The target was a PqqD family protein from Enterococcus, or possibly one domain of it. Its binding site comprised a helix, a neighbouring strand and the adjoining loops.

Target sequence: MLAINNKTTYDIRKNSIIISNGQDGFKLDDLVSITLFKEIVGKKKCSKKELISLTLSRFNLDEKQLSTVEQEVSNFISQLVAVNILEVI

Starting binder, a 125-residue nanobody: EVQLVESGGGLVQPGGSLRLSCAASGVTFSDYYAGWFRQAPGKGREFVATHGRSRDSDRTNYADSVKGRFTISRDNAGNSVYLQMNSLRAEDTAVYYCLFLQRRDGDGVDFDTYWGQGTQVTVSS

In silico complex, binder last:
Amino acid sequence: MLAINNKTTYDIRKNSIIISNGQDGFKLDDLVSITLFKEIVGKKKCSKKELISLTLSRFNLDEKQLSTVEQEVSNFISQLVAVNILEVI
Amino acid sequence: EVQLVESGGGLVQPGGSLRLSCAASGVTFSDYYAGWFRQAPGKGREFVATHGRSRDSDRTNYADSVKGRFTISRDNAGNSVYLQMNSLRAEDTAVYYCLFLQRRDGDGVDFDTYWGQGTQVTVSS
């Protein structure tokens, strides 16, 4: 399960999200990353599986694209966990 | 080109210690995060530890399962990150991968992500 780290602050804008981990500032400005981050915020706890399913359904992707979506979601998660924006709970 | 080389893995008894090292080449070392993930047989990679862009220990984060037992540290001058693993348990058996995240832009989440090849840690009697 994934959640927003308790030291993370963010500002959701129309076409971007501005995020701070208390040390560094970050910007999400691509539609997929914005969608995934908003889902985690809204649910407070998300699984990787839920984020993959959301990506497939929201962007009308099929099973031929599953491996690519899994890789992209996994990279998103790994990067944000490594910079302490997300945490594994 | 960025290359990461892990070392320090091996076979150790429960309660023992190991120190993993990850040496990086081909990076500009001022603005990267460094960390460790692990993968046990039949499982996905799981987060272990990360260190922020400075040598300040306040910028470390750990998975709950390793807190108090593992310590991440880094040597920016030597382009290395380390994982000191104490009080090892059977469930720590995994291939350990180091990870470097280099920011391309000042405030973007546009990282170049680099993984090492992995080093095996086996905790067994």

Numbering runs sequentially along each chain, without an antibody scheme. All structures and effects on binding were computed from predictions of the interface, and none was measured.

At the start, binder F37, F47, T50, L99, L101 and W115 lay against the target helix, around S78 to V83. Binder Y33, R53 and R103 converged on target D24, while V109 and F111 in CDR3 met the strand at target F26. Each candidate was compared with the baseline, the best design up to that point.

The R103V, G108Q, F111S, T113S variant was predicted to lose affinity. Binder R103 had formed a salt bridge with target D24, F111 had covered target F26 and V83, and T113 had hydrogen-bonded to target Q79. Removing both a charge and an aromatic ring probably cost support, but the candidate could not be placed reliably and no single change could be blamed.

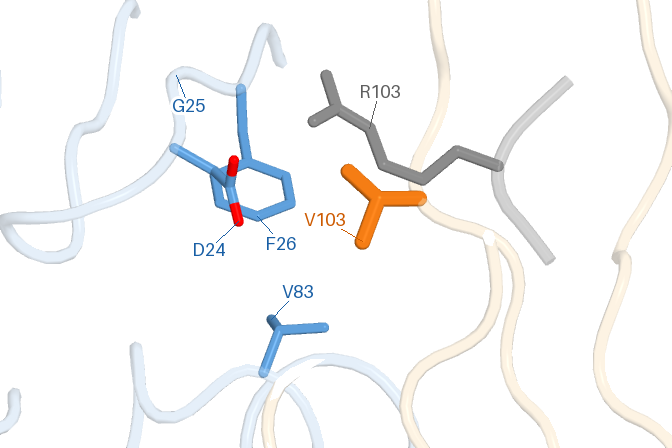
R103V overlaid on the earlier pose near target D24, G25, F26 and V83, with the old side chain gray, the new one orange and target residues blue. Only one of the repeated predictions is pictured each time, with dashes for its possible hydrogen bonds; only those that persist from model to model count as bonds in the text.

Introduced together, Y33R, R53L and G106V compromised the predicted affinity. Y33, in CDR1, had hydrogen-bonded to target N21 and D24 and rested on V83, while binder R53, in CDR2, had paired with D24. No dependable pose emerged, so whether arginine could replace the tyrosine remained unsettled.

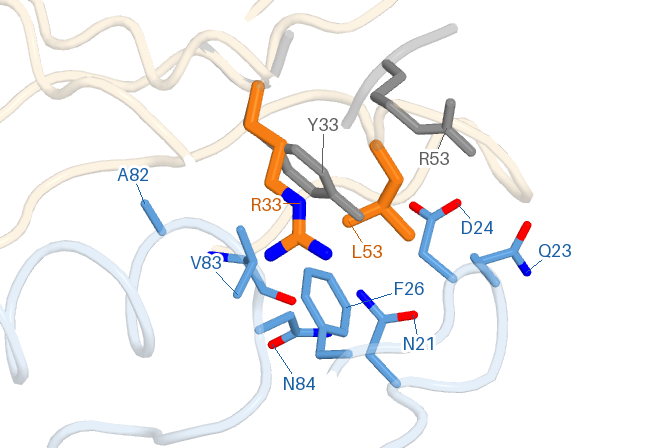
Y33R and R53L overlaid on the earlier pose near target N21, Q23, D24 and V83.

There was reason to expect that T113Q made binding neither stronger nor weaker. The threonine's hydrogen bond to target Q79 gave way to glancing contact with N75 and Q79, which suggested that the bond contributed little. The baseline kept threonine.

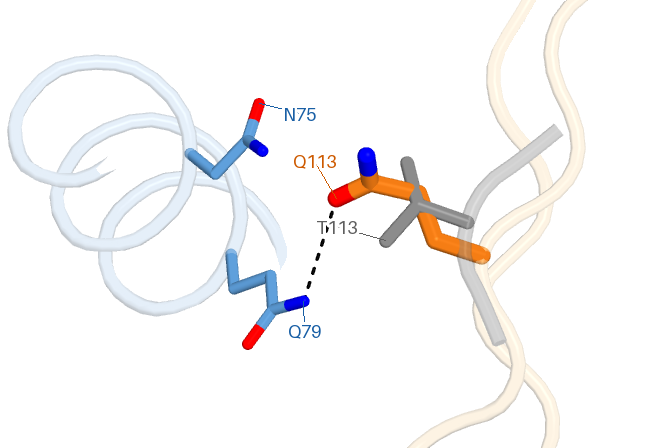
T113Q beside target N75 and Q79.

L99G counted as a setback for predicted binding. The leucine, at the base of CDR3, had rested against target A82, and without it the pose became uncertain. Glycine may have left a cavity or loosened the loop.

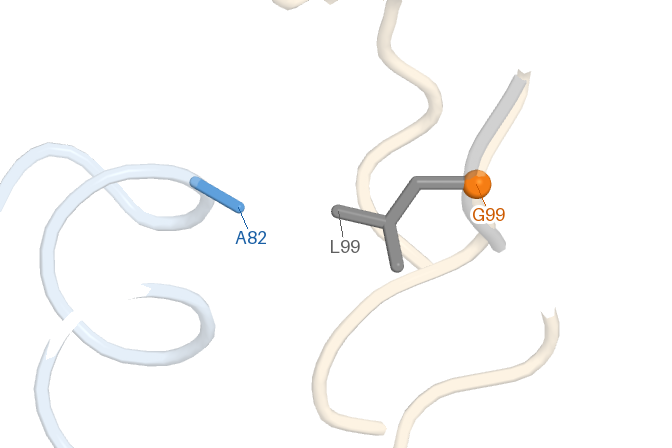
L99G overlaid on the earlier pose beside target A82.

The candidate with Y33F, R53N and R103Q was expected to bind less tightly than the baseline. It lacked the tyrosine hydroxyl and both arginines that had engaged target D24, and it found no convincing pose. Leaving that carboxylate without its partners was a plausible cause.

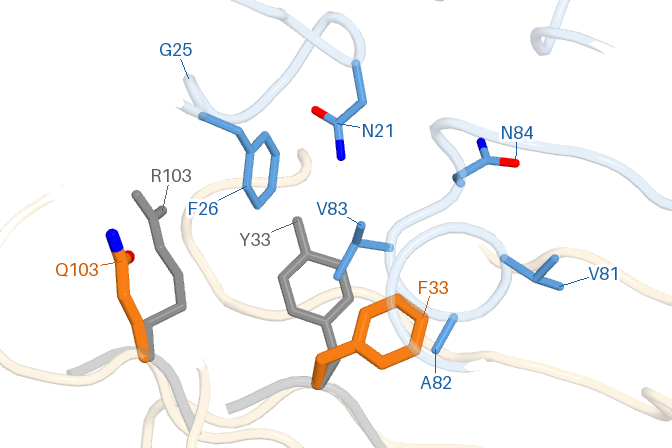
Y33F and R103Q overlaid on the earlier pose near target N21, G25, F26 and V83.

The Y33N, G106L, G108N variant lost affinity in the prediction. Asparagine is polar, but probably too short to span target N21, D24 and V83 as tyrosine had. Neither binder glycine had made steady contact, and with the pose unresolved, their part was unknown.

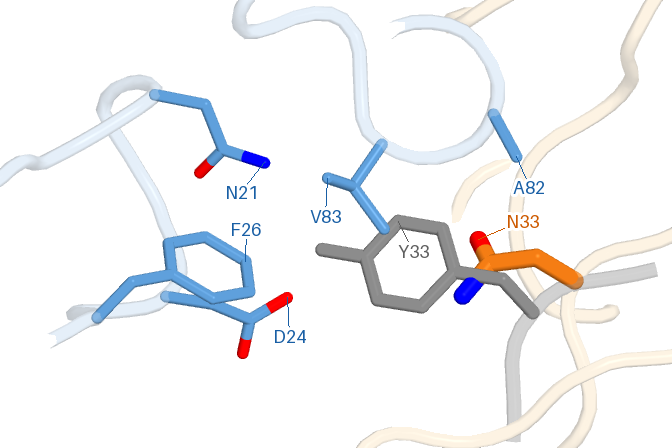
Y33N near target N21, D24, F26 and V83.

Together, L101T, G106L, V109G and T113H lowered the computed affinity. Binder L101 had covered target Q79, A82 and V83, while V109 had lain against target F26 and K27 and shared a backbone hydrogen bond with K27. Shrinking both may have removed too much nonpolar surface, though no reliable pose was available to check this.

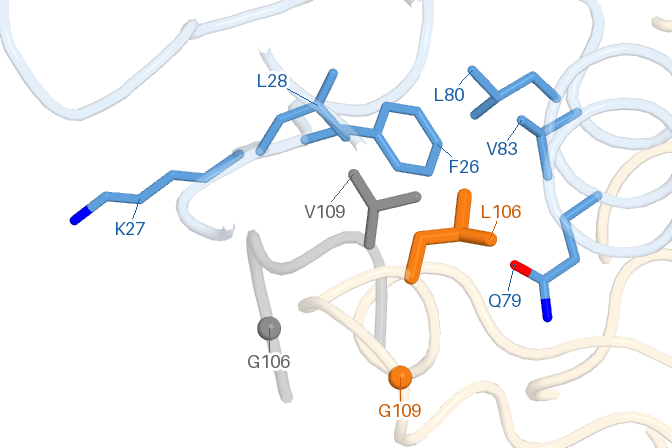
V109G and G106L overlaid on the earlier pose near target F26, K27, L28 and V83.

V109F was expected to make binding stronger. The backbone bond to target K27 survived, and the ring reached beyond F26 to L28, F76, Q79, L80, V83 and I85. It appeared to fill a largely hydrophobic pocket between strand and helix that valine was too small to occupy. Binder R53 also gained a backbone hydrogen bond to target Q23. This candidate became the baseline.

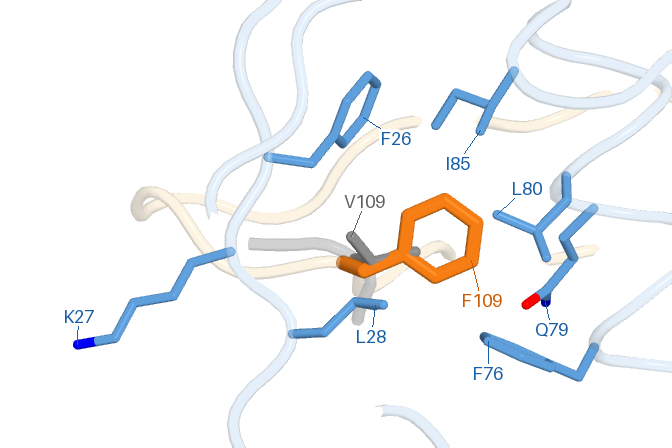
V109F among target F26, L28, F76, L80 and I85.

R53H was judged neutral for predicted binding. Histidine gave up the arginine's salt bridge with target D24 and its contacts with Q23, apparently at little cost. The change was not kept.

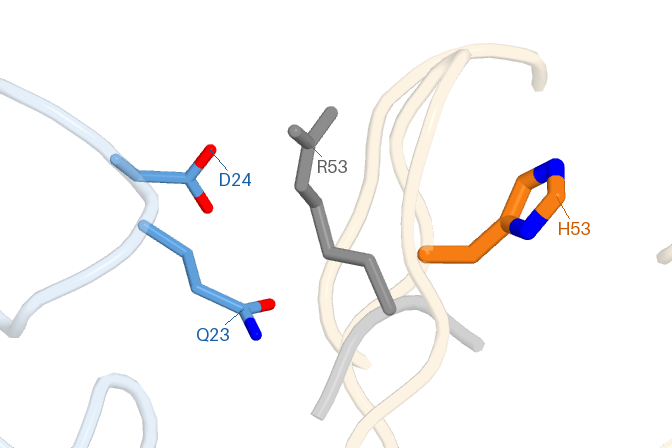
R53H near target Q23 and D24.

Taken alone, R53L was likewise predicted to bind about as tightly as the baseline. Leucine only grazed target D24. Both substitutions suggested that the salt bridge from binder position 53 was dispensable, at least with F109 present. The baseline was unchanged.

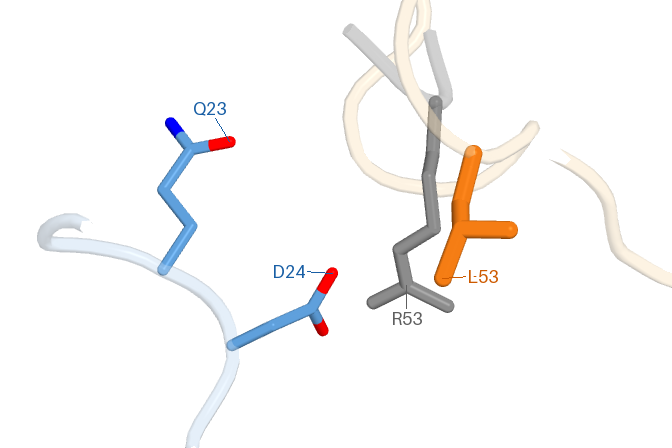
R53L near target Q23 and D24.

The G52R variant gained predicted affinity. Glycine had scarcely reached target Q23, whereas arginine formed a salt bridge with D24, and its binder neighbour R53 released that residue. Binder F109 also added contacts with target G25 and K27. Position 52 seemed to offer a better approach to the carboxylate, and G52R joined the baseline.

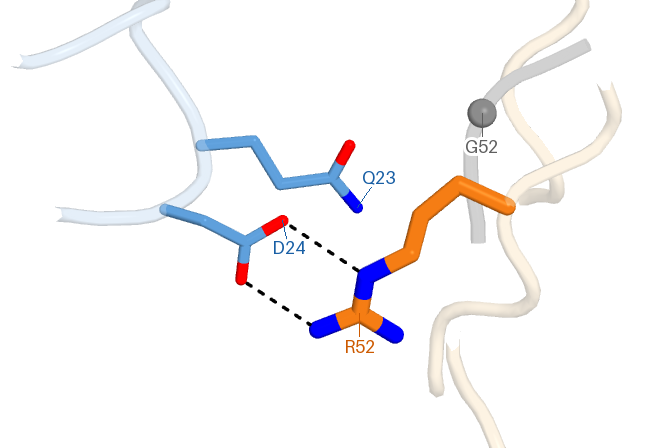
G52R beside target Q23 and D24.

Introduced into this binder, S30D, D105R and G108Y improved the computed affinity. Y108 lay against target K27 and D29, where glycine had offered no side chain. R105 just reached target D29, replacing a negative charge with a complementary one, while binder D30 made no steady contact. Elsewhere, binder S57 gained a hydrogen bond to target Q23. Wider coverage of the strand may have helped, but the changes were not separated, and all were carried forward.

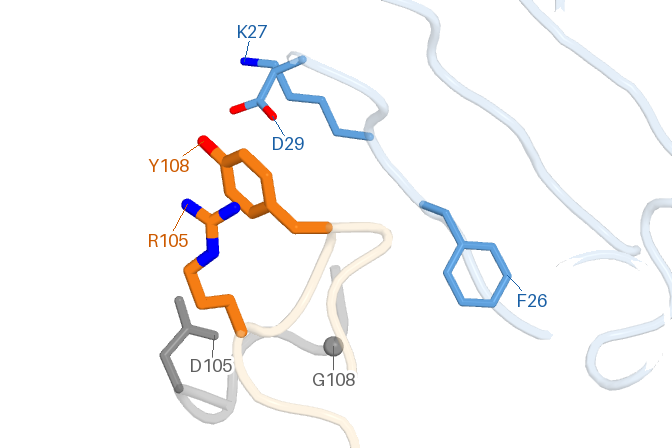
G108Y and D105R near target F26, K27 and D29, with the old binder overlaid on the new pose.

There was reason to expect that Y33L, R105K, D107R and Y108R made binding much weaker. No trustworthy pose remained. Leucine could not reproduce the hydrogen bonds from Y33 to target N21 and D24. Binder D107 had been bonded to target K27 through the backbone, and arginines at 107 and 108 may have been unwelcome near that lysine.

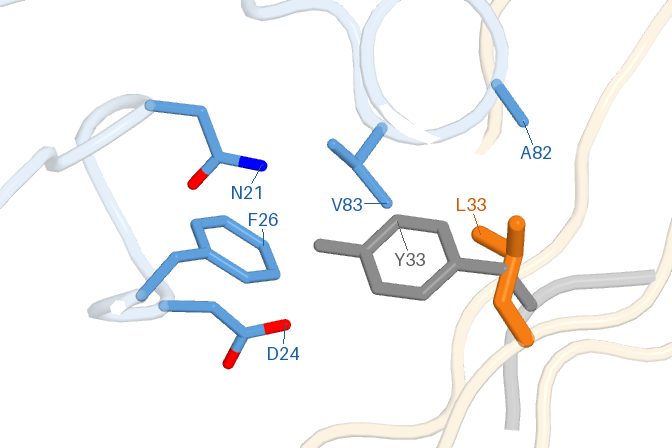
Y33L near target N21, D24, F26 and V83.

The combination T50F, R59T, F109I and F111L ranked as a heavy loss for predicted binding. The pose shifted, and binder I109 lay on target D24 and F26, outside the pocket, with its backbone bonded to G25 instead of K27. Binder F50 lost the threonine's hydrogen bond to the target A82 backbone, L111 no longer reached target V83, and T59, like the arginine, only brushed target Q23. The vacated pocket was a likely contributor, though the bulkier F50 could also have displaced the binder.

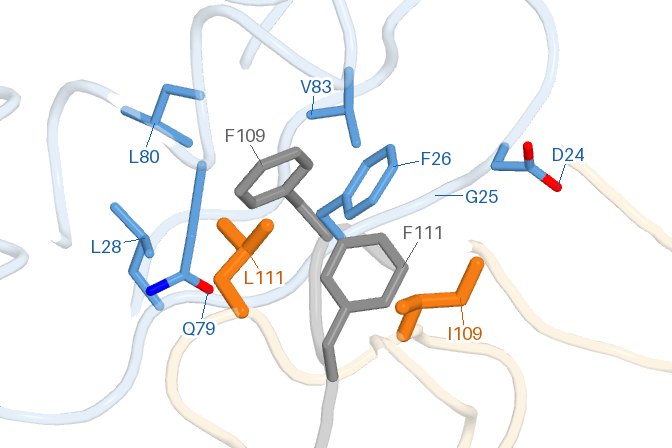
F109I and F111L near target D24, G25, F26 and L28, with the old binder overlaid on the new pose.

With R52L, S57I, L101F and F109S, the binder was expected to hold far less tightly than the baseline. These changes removed the charge facing target D24, the hydroxyl bonded to Q23 and the ring in the pocket, while adding bulk beside target Q79. Any of them might have explained the lack of a settled pose.

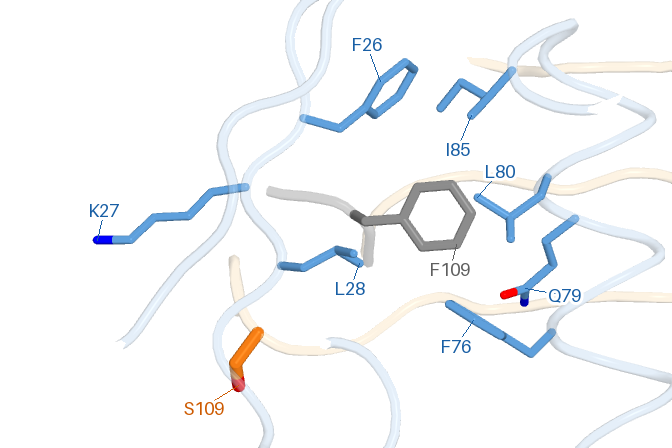
F109S overlaid on the earlier pose among target F26, L28, F76, L80 and I85.

The D107G variant suffered a large loss of predicted affinity. Position 107 lost its backbone hydrogen bond with target K27, and binder S57, Y108 and F109 lost contacts with target Q23, D29 and Q79, respectively. Because glycine can make the same backbone bonds, the aspartate had probably helped hold CDR3 in shape.

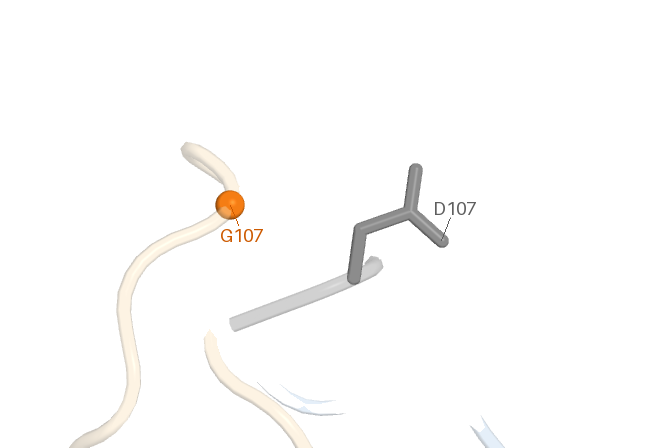
D107G, with the old binder overlaid on the new pose and no target residue close enough to draw.

Introduced together, R52K, R103M and T113Y sharply reduced the computed affinity. Lysine preserved the salt bridge with target D24, but methionine lost the arginine's hydrogen bond to the target G25 backbone and its contact with F26. Binder Y113 lay on target Q79 and bonded to its backbone. The pose shifted and binder D107 parted from target K27, so either the lost arginine contacts or the bulky tyrosine may have unseated the loop.

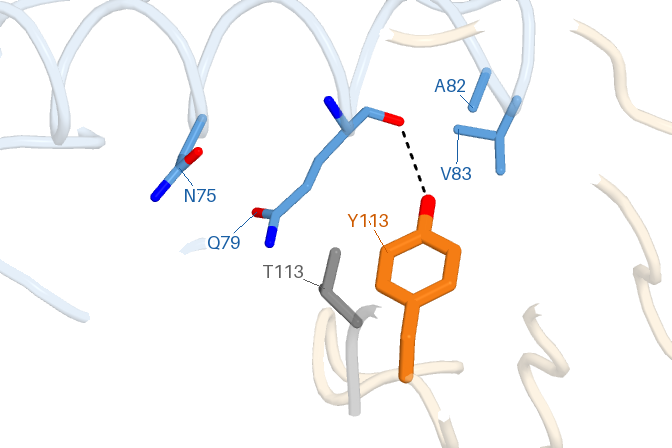
T113Y near target N75, Q79, A82 and V83.

A34M, Q102R, G106P and T113Q were expected to strengthen binding. Binder Q113 hydrogen-bonded to target N75 as well as Q79, where threonine had reached only Q79. The other changes made no steady target contact, although proline may have stiffened CDR3. Since T113Q alone had been neutral in the starting binder, the gain could not be assigned to it. All of these changes were kept.

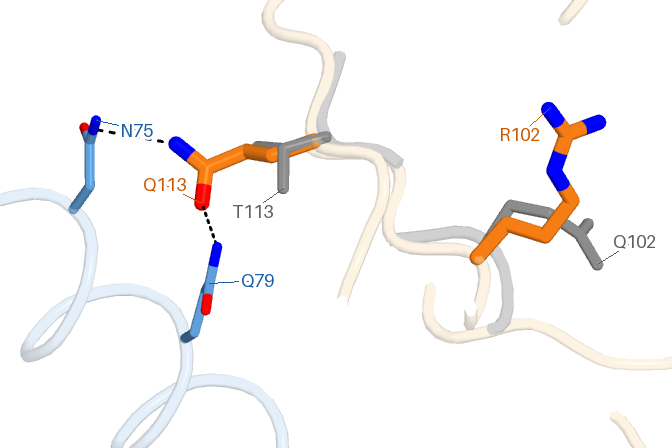
T113Q and Q102R, with target N75 and Q79.

That candidate was the best overall, with a confidently modelled interface and predicted binding far better than at the start. It carried S30D, A34M, G52R, Q102R, D105R, G106P, G108Y, V109F and T113Q.

Final sequence: EVQLVESGGGLVQPGGSLRLSCAASGVTFDDYYMGWFRQAPGKGREFVATHRRSRDSDRTNYADSVKGRFTISRDNAGNSVYLQMNSLRAEDTAVYYCLFLRRRRPDYFDFDQYWGQGTQVTVSS

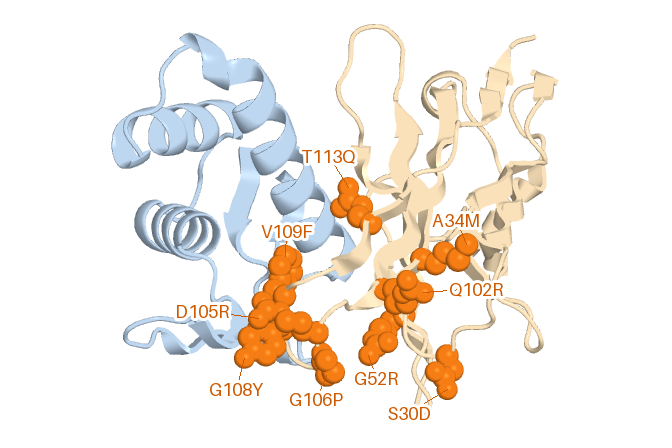
The final complex, with the target pale blue, the binder pale orange and side chains that differ from the start shown as orange spheres.

The predictions favored a binder that filled the pocket lined by target F26, L28, F76, L80 and I85 with phenylalanine at 109, while bonding to the target K27 backbone from positions 107 and 109. They also favored arginine at binder position 52 to meet target D24, with position 53 proving tolerant. Aspartate at 107 and leucine at 99 were worth keeping, as glycine at either lowered predicted affinity.

Other preferences rested on grouped changes and were less certain. The best design used binder Y33 against target N21, D24 and V83, R103 at target G25 and F26, and F111 over target F26 and Q79. Binder Y108 and R105, the latter now in a salt bridge, met target D29, while T50 and Q113 hydrogen-bonded to the target helix. The predictions argued against shrinking the hydrophobic side chains of CDR3, stripping the polar partners from target D24, or disturbing the loop's pairing with the target strand.